The target is a DNA-packaging protein from Lachnospiraceae.

Target sequence: MDGRIIERLKKRVGTRNDEEINELAMSCVRELENTGVYGDPATDALYYQAMVLYCKANFGYDENTERFQTAFEKLRDSMALSGDYAKEKKNGNGGTDLGENL

Starting binder sequence: SEEEREKAIEVLEKAIEVLEKNPGISLRLAKAYFESLVLDILAGSPEARRELEKFAAAKDVKEFRRMVEEKLKRVS

Here is the predicted structure of the unmutated complex.
Amino acid sequence: MDGRIIERLKKRVGTRNDEEINELAMSCVRELENTGVYGDPATDALYYQAMVLYCKANFGYDENTERFQTAFEKLRDSMALSGDYAKEKKNGNGGTDLGENL
Amino acid sequence: SEEEREKAIEVLEKAIEVLEKNPGISLRLAKAYFESLVLDILAGSPEARRELEKFAAAKDVKEFRRMVEEKLKRVS
């Protein structure tokens, strides 16, 4: 994970623990990829925000951890449904961004 | 605190009104993003506060919409 992203995440989460934030960030990448969401936290604002929420939810002692987890899941699912964050398009995986409530 | 809460709620309400009247933006993505910012602000994030203040500084609906589109736009 890019060290500049780790430093930004540490500031957003409020910790000095490089190793823990790096482990959480890598876990977040796997969680996002498991739902078909790919991106770059250095250039994709929503991808970065999802990573911030994941780290806050899983860092473990904030009274808002459940709210952060819920927000992460909503953002992840919205990104997945949009189709804009899919891995390279080779199979006509055309997402439709209709903006309808489900 | 209470002042930060009031400011965050005001911007969220404005954002919802603008987004509902301008359906050319992915409403689901934008709503999820702004809700996450408000949560960050309420949890004490100065970075989230600064981000939301940029949107609050928009002069009109067109500028606000442009700023949202830029934020949701992928760079690469």
């Amino acid at each position: 994970m890019d060290g500049r992203i780790i430093e930004r995440l540490k500031k957003r989460v409020g910790t000095r623990n490089d190793e823990e934030i790096n482990e959480l960030a890598m876990s977040c990448v796997r969680e996002l990829e498991n739902t078909g969401v790919y991106g770059d936290p250095a250039t994709d604002a929503l991808y970065y925000q999802a990573m911030v929420l994941y780290c806050k939810a899983n860092f473990g002692y904030d009274e808002n951890t459940e709210r952060f987890q819920t927000a992460f899941e909503k953002l992840r699912d919205s990104m997945a449904l949009s189709g804009d964050y899919a891995k390279e398009k080779k199979n006509g995986n055309g997402g439709t961004d209709l903006g309808e409530n489900l | 605190s209470e002042e930060e809460r009031e400011k965050a709620i005001e911007v969220l309400e404005k954002a919802i009104e603008v987004l509902e009247k301008n359906p050319g933006i992915s409403l689901r993505l934008a709503k999820a993003y702004f809700e996450s910012l408000v949560l960050d602000i309420l949890a004490g994030s100065p970075e989230a506060r600064r981000e939301l203040e940029k949107f609050a500084a928009a002069k009109d609906v067109k500028e606000f919409r442009r700023m949202v589109e830029e934020k949701l736009k992928r760079v690469s």

All structures and effects described here are predictions from a structural model, and none has been verified by experiment.

## Mutant E35D

E35D shortens Glu35, in the binder's second helix, which only grazes the target's Lys74. The mutation is predicted to leave a weaker binder than the parent sequence, here the starting design. The mutant cannot be placed reliably on the target. Aspartate keeps the charge, so the cost may lie in its shorter reach or its poorer fit to a helix.

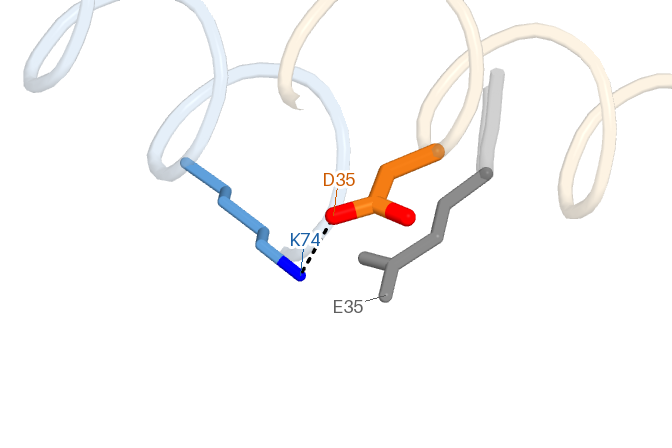
E35D beside the target's Lys74, with the old side chain in gray, the new one in orange and target residues in blue. Here and below, any dashes link polar atoms that lie close in one sampled model; the discussion ignores those that don't recur across predictions.

## Mutant Y33E

Tyr33, in the same helix, lies against the target's Leu46 and Gln49. If Y33E is introduced, binding is expected to weaken. No dependable pose emerges, probably because a charged carboxylate is a poor substitute for an aromatic ring covering a leucine.

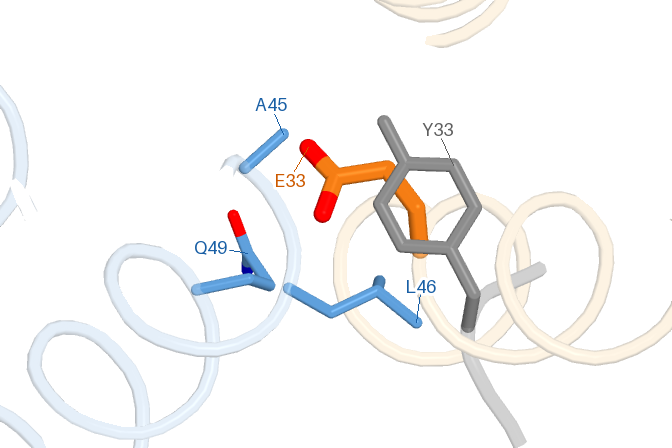
Y33E with the target's Ala45, Leu46 and Gln49.

## Mutant S26H/S36N/L37Y

S26H alters a binder loop residue with no stable contact. In the second helix, S36N replaces a serine that hydrogen-bonds to the target's Gln49 and rests against its Leu53, and L37Y replaces a leucine that brushes Gln49. The predicted grip on the target loosens, and the binding mode becomes uncertain. Larger side chains may crowd Gln49, although no single mutation can be blamed.

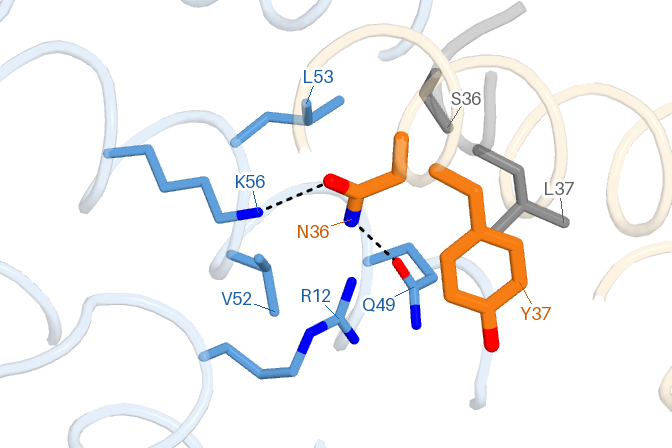
S36N and L37Y near the target's Gln49, Val52 and Leu53.

## Mutant L27R

L27R puts a positive charge in place of Leu27, a second-helix residue with no lasting hold on the target. Put simply, the binder is predicted to stick less tightly. The model settles on no clear pose, and the contacts do not explain why.

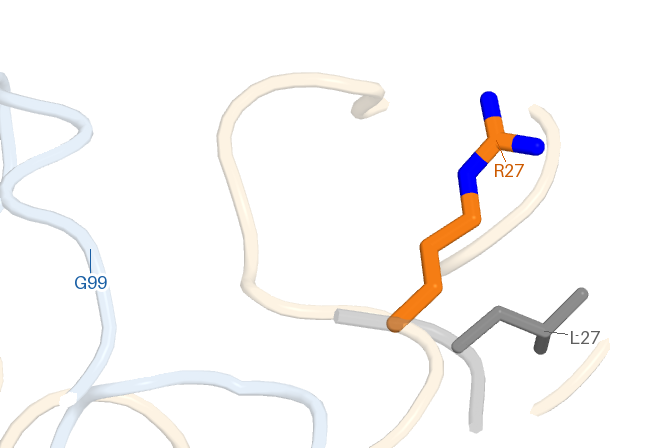
L27R with the target's Gly99.

## Mutant S36G

S36G removes the side chain of the binder's Ser36, which meets the target's Gln49 and Leu53. The computed verdict is that this destabilizes binding, and the mutant has no well-defined placement. Glycine lacks a hydroxyl to offer Gln49 and makes a helix more flexible, either of which could account for the loss.

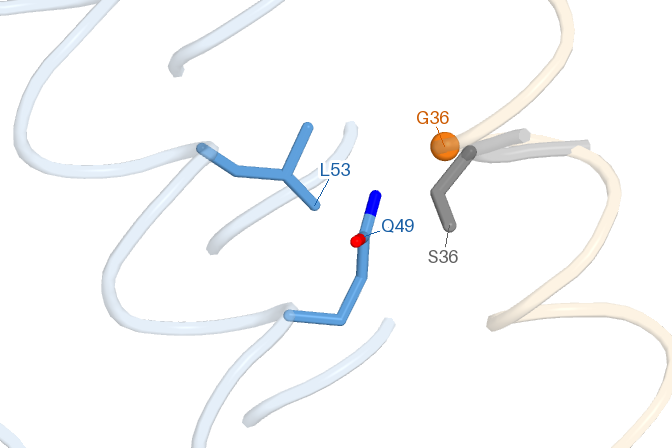
S36G with the target's Gln49 and Leu53.

## Mutant D40N/E47F/R74I

D40N neutralizes the binder's Asp40, which forms salt bridges with the target's Arg12 and Lys56 and a hydrogen bond with its Gln49. E47F replaces a third-helix glutamate lying against that same Arg12. R74I removes a fourth-helix arginine that pairs with the target's Asp44, hydrogen-bonds to its Asp84 backbone and leans on its Tyr85.

Predicted binding is weakened relative to the parent sequence, and no trustworthy complex results. Losing several complementary charges at once is a plausible cause, but their shares cannot be separated.

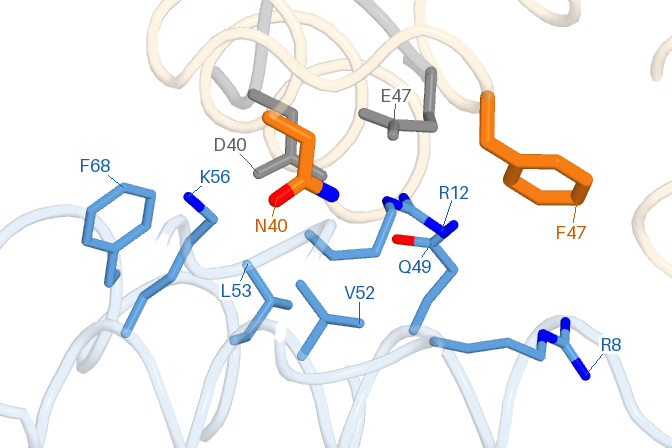
D40N and E47F near the target's Arg12, Gln49 and Lys56.

## Mutant R74Y

R74Y changes only the binder's Arg74, the partner of the target's Asp44, Asp84 and Tyr85. It leaves a weaker binder in the model, with an unresolved pose. Tyrosine offers a flat surface and a hydroxyl but cannot form a salt bridge, which suggests that the positive charge matters in this parent sequence.

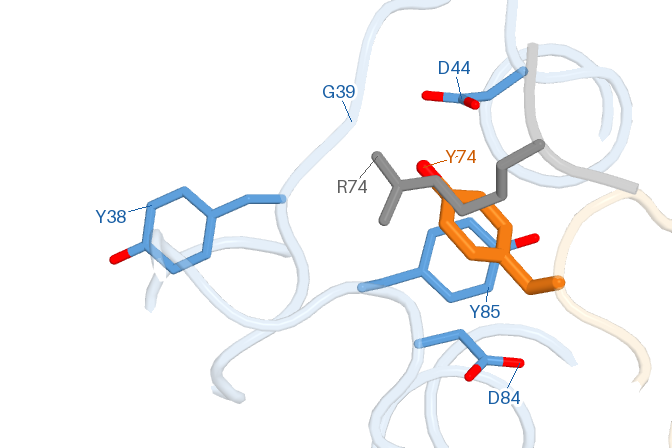
R74Y, laid onto the parent pose, with the target's Asp44, Asp84 and Tyr85.

## Mutant E35L

E35L makes the binder's Glu35, at the fringe of the target's Lys74, hydrophobic. If it is introduced, binding is predicted to weaken, and the docking is again uncertain. Leucine suits a helix but has no charge, while aspartate has the charge but less length. The position therefore seems to need both charge and reach.

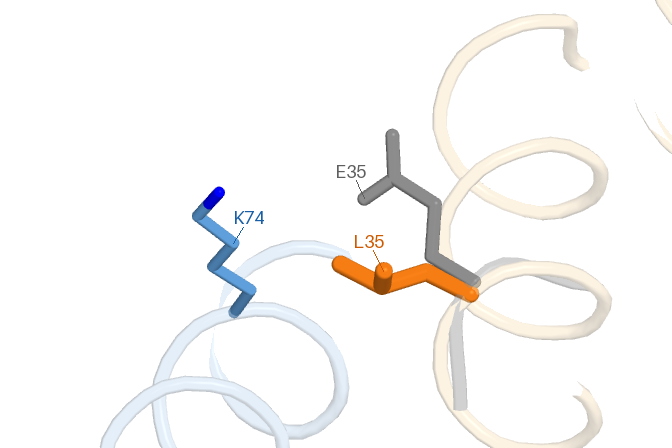
E35L, laid onto the parent pose, beside the target's Lys74.

## Mutant S45E

S45E adds an acid to a binder loop, where Ser45 lightly touches the target's Arg12 and Lys56. The predicted grip neither tightens nor loosens appreciably, and the parent sequence is kept.

Glu45 forms salt bridges with both residues, and the binder's Glu47 gains one with Arg12, while its Val75 loses contact with the target's Thr43. Exposed ion pairs may gain little over hydration, especially when the binder's Asp40 already serves the same partners.

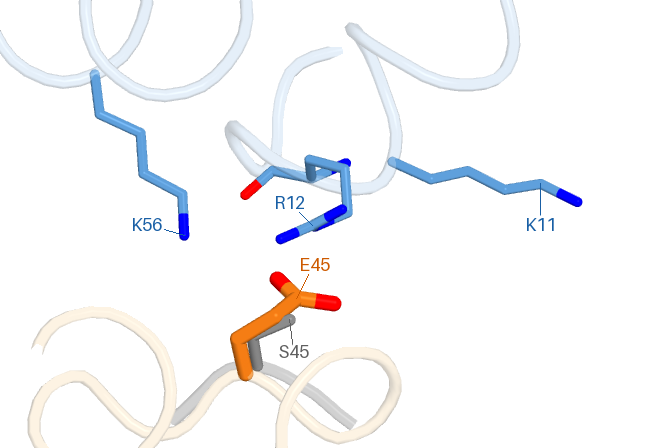
S45E with the target's Lys11, Arg12 and Lys56.

## Mutant D40E

D40E lengthens the binder's Asp40, the second-helix partner of the target's Arg12, Lys56 and Gln49, by one methylene. Put simply, the binder is predicted to stick far more tightly, and this mutant becomes the parent sequence.

Glu40 keeps the salt bridges and the hydrogen bond and now also packs against Lys56. Since the charge is unchanged, the gain probably comes from a more comfortable fit, perhaps helped by glutamate's greater preference for helices.

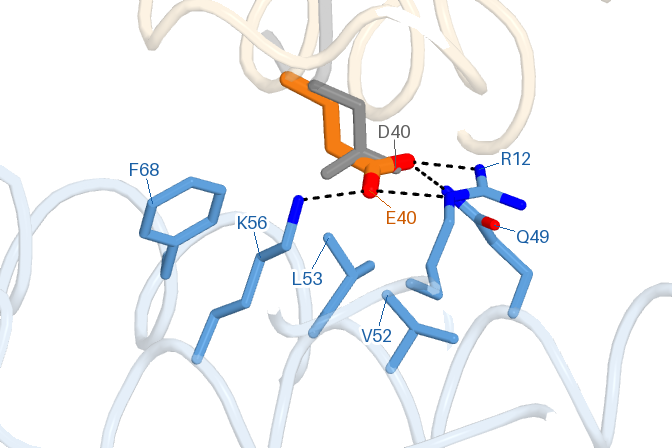
D40E with the target's Arg12, Gln49 and Lys56.

## Mutant K71A

K71A trims Lys71, in the binder's fourth helix, which rests on the target's Ala45. The modelled effect is destabilizing for binding. Ala71 only skims the target's Ala45 and Leu46, and the binder's Ala43 loses contact with the target's Phe68. The lysine's hydrocarbon stem probably supplies packing that a methyl group cannot.

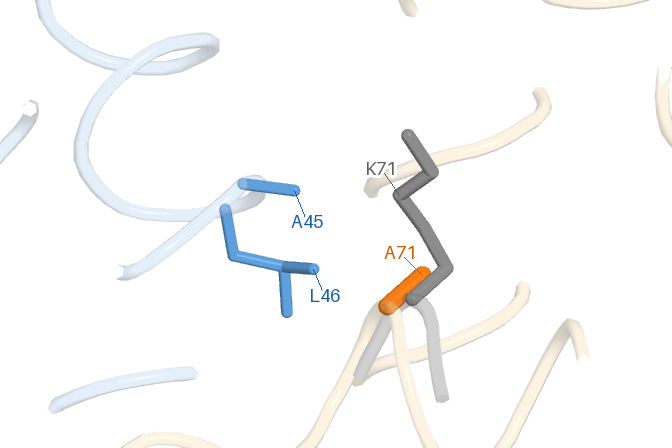
K71A with the target's Ala45 and Leu46.

## Mutant L39I

L39I moves the branch point of Leu39, in the binder's second helix, which packs against the target's Arg67 and Phe68. Predicted binding is essentially unchanged, so the parent sequence keeps its leucine. Ile39 touches the same two residues, and in this pose the two isomers appear interchangeable.

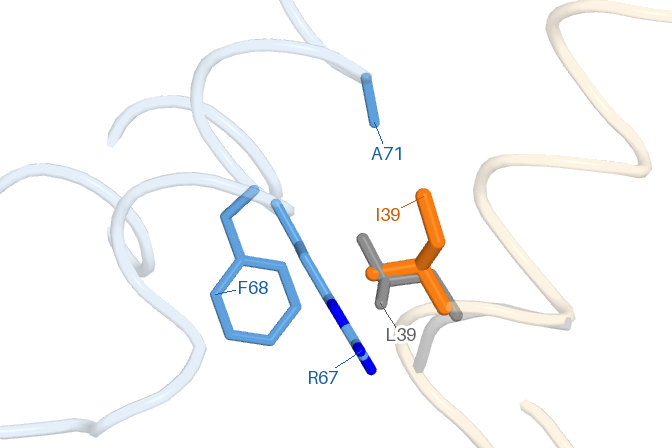
L39I with the target's Arg67, Phe68 and Ala71.

## Mutant A43S

A43S adds a hydroxyl to Ala43, a binder loop residue that sits against the target's Phe68. It is predicted to leave an about equally good binder and is not carried forward. Ser43 preserves the contact but finds no hydrogen-bond partner on the target, so the hydroxyl apparently adds little.

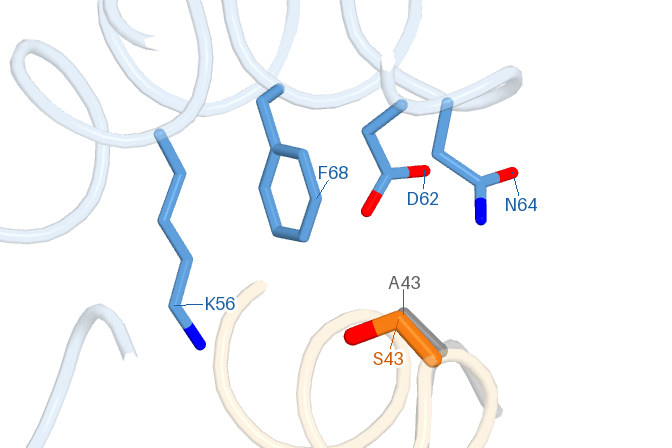
A43S with the target's Asp62, Asn64 and Phe68.

## Mutant E13R/G44H/E53F

E13R lies in the binder's first helix, G44H in the loop after the second, and E53F in the third. None of the original residues contacts the target consistently. If all three mutations are introduced, binding is predicted to improve greatly, and together they enter the parent sequence.

His44 packs against the target's Glu63, while Arg13 and Phe53 make no regular contact. The pose also shifts. The binder's Val18 and Tyr33 pick up the target's Leu46 and Ala45, respectively, and its Lys14 comes near the like-charged target Arg12. The binder's Arg28, Ala32 and Ser36 lose their packing on the target's Ser78, Leu75 and Leu53, in that order. The new seating may explain the gain, but no one mutation can be credited.

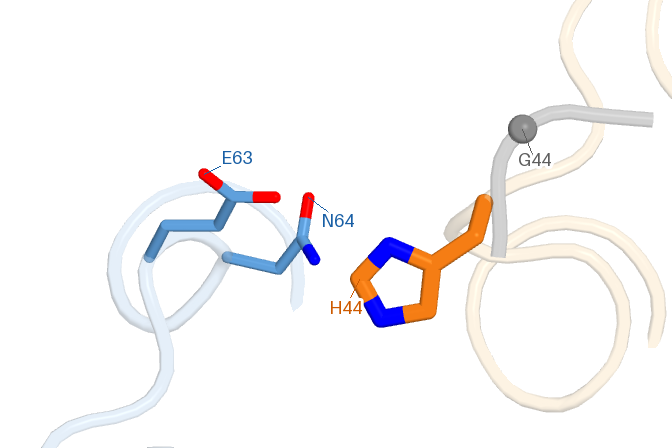
G44H, with the old binder laid onto the new pose, beside the target's Glu63 and Asn64.

## Mutant A43P

In the new parent sequence, Ala43 touches the target's Phe68 and makes a backbone hydrogen bond to its Arg67. The predicted grip of the A43P variant stays about the same, and alanine is retained.

Pro43 makes only glancing contact with those residues. Among other adjustments, the binder's Ala32 regains the target's Leu75, and its Ser36 adds a backbone hydrogen bond to the target's Gln49. These gains may offset the losses in the loop.

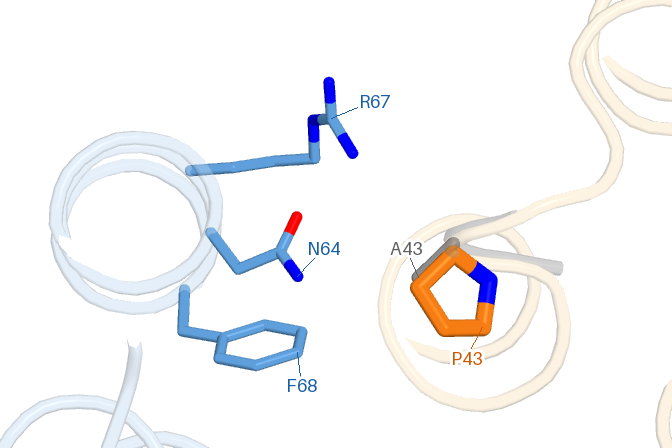
A43P with the target's Asn64, Arg67 and Phe68.

## Mutant K21T/S36Q/L39I

K21T replaces a first-helix lysine that hydrogen-bonds to the backbone of the target's Thr43. S36Q replaces the serine bonded to the target's Gln49, and L39I the leucine now lying against the target's Arg67 and Ala71. Put simply, this combination is expected to stick less tightly.

Thr21 loses touch with the target, Gln36 trades the hydrogen bond for packing on the target's Leu53, Ala71 and Leu75, and Ile39 keeps the leucine's partners. The lost hydrogen bonds are likely causes, though neither is isolated here.

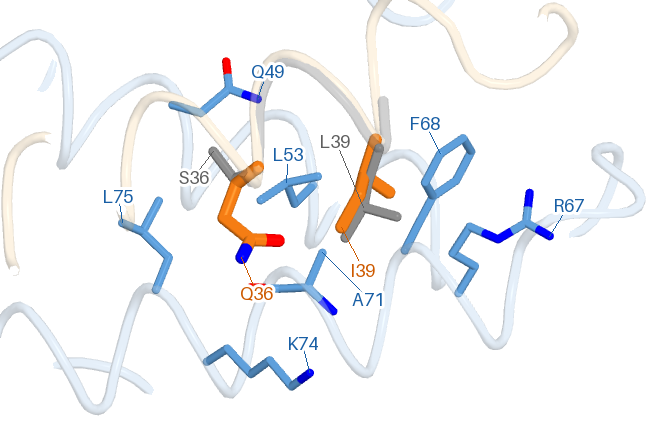
S36Q and L39I with the target's Gln49, Leu53, Arg67, Ala71 and Leu75.

## Mutant E40S

E40S shrinks and neutralizes the binder's Glu40, which pairs with the target's Arg12 and Lys56, hydrogen-bonds to its Gln49, and packs on its Leu53, Lys56 and Phe68. The computed verdict is roughly neutral for binding, and glutamate stays.

Ser40 hydrogen-bonds to Arg12 and Gln49 and still packs against Lys56. The binder's Arg28 and Ala32 recover the target's Ser78 and Leu75, while its Ala43 and His44 lose their contacts. In this parent sequence the salt bridges seem replaceable, given other polar bonds and some readjustment.

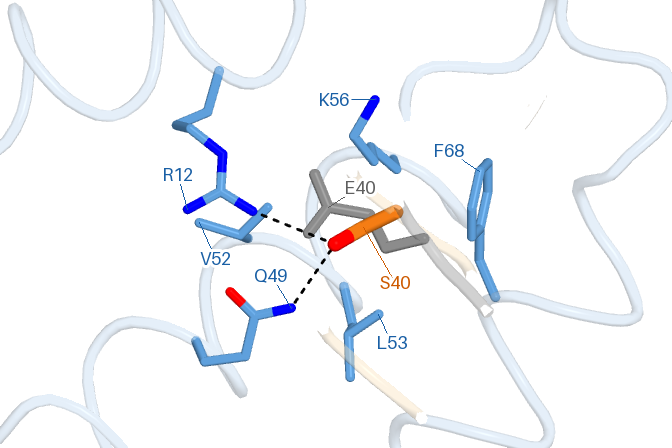
E40S with the target's Arg12, Gln49 and Lys56.

## Mutant L39I on the shifted pose

L39I is now made alone in the current parent sequence, where Leu39 contacts the target's Arg67 and Ala71. Predicted binding is improved, and the mutation is carried forward.

Ile39 keeps both partners and also reaches the target's Phe68. The binder's Glu40 exchanges Phe68 for the target's Val52, and its Ser36 gains a backbone hydrogen bond to the target's Gln49 as its Ala43 loses the one to Arg67. The same mutation was neutral earlier, so isoleucine's advantage probably depends on the shifted pose.

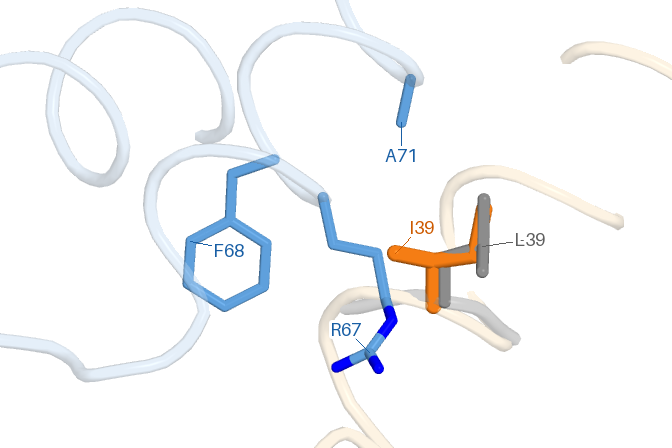
L39I with the target's Arg67, Phe68 and Ala71.

## Mutant A32I/Y33R/E40D

Along the binder's second helix, A32I enlarges an alanine touching the target's Leu75, and Y33R replaces the ring covering the target's Ala45, Leu46 and Gln49. E40D shortens the acid held among the target's Arg12, Gln49, Val52, Leu53 and Lys56. Together they are predicted to leave a far weaker binder, with no credible pose. Reversing the favorable D40E and putting a charge at position 33 are both plausible causes, and isoleucine may crowd Leu75, but the effects are not separable.

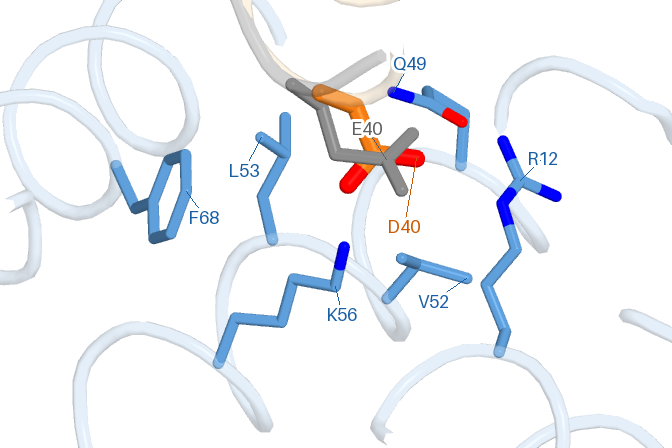
E40D, laid onto the parent pose, with the target's Arg12, Gln49 and Lys56.

## What the target favors

The best design carries E13R, L39I, D40E, G44H and E53F. It has a confidently modelled interface and is predicted to bind far better than the starting design.

Final binder sequence: SEEEREKAIEVLRKAIEVLEKNPGISLRLAKAYFESLVIEILAHSPEARRELFKFAAAKDVKEFRRMVEEKLKRVS

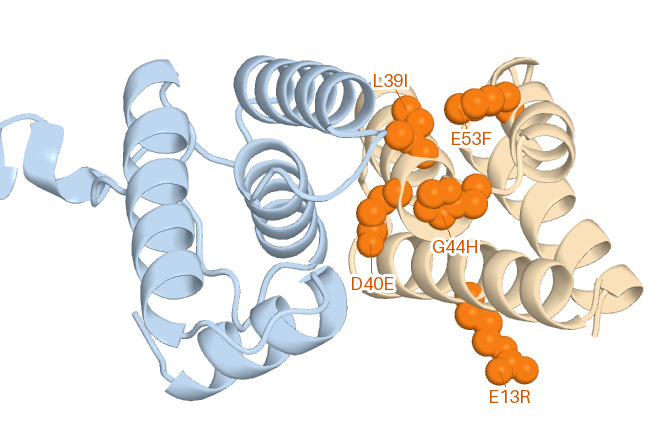
The final complex, with the target in pale blue, the binder in pale orange and side chains that differ from the start as orange spheres.

The binder's second helix carries most of the interface. At one end, the predictions favor Tyr33 over the target's Ala45, Leu46 and Gln49, beside the nonpolar Leu29 and Ala32, which cover the target's Met79 and Leu75. In the middle, they favor a small hydrogen-bonding Ser36 facing the target's Gln49, and a long acidic Glu35, which ends up paired with the target's Lys74. At the other end, they favor Ile39 against the target's Arg67, Phe68 and Ala71, and Glu40 between the target's Arg12 and Lys56, where serine does about as well. Arg13, His44 and Phe53 in the binder are supported only as a set, while its position 43 tolerates serine or proline.

The predictions argue against a charge at binder position 33, a shorter or nonpolar residue at 35, glycine and possibly larger residues at 36, and aspartate at 40. In the earlier pose they also disfavor arginine at 27, trimming Lys71 and replacing Arg74, and an extra acid at 45 brings no clear gain.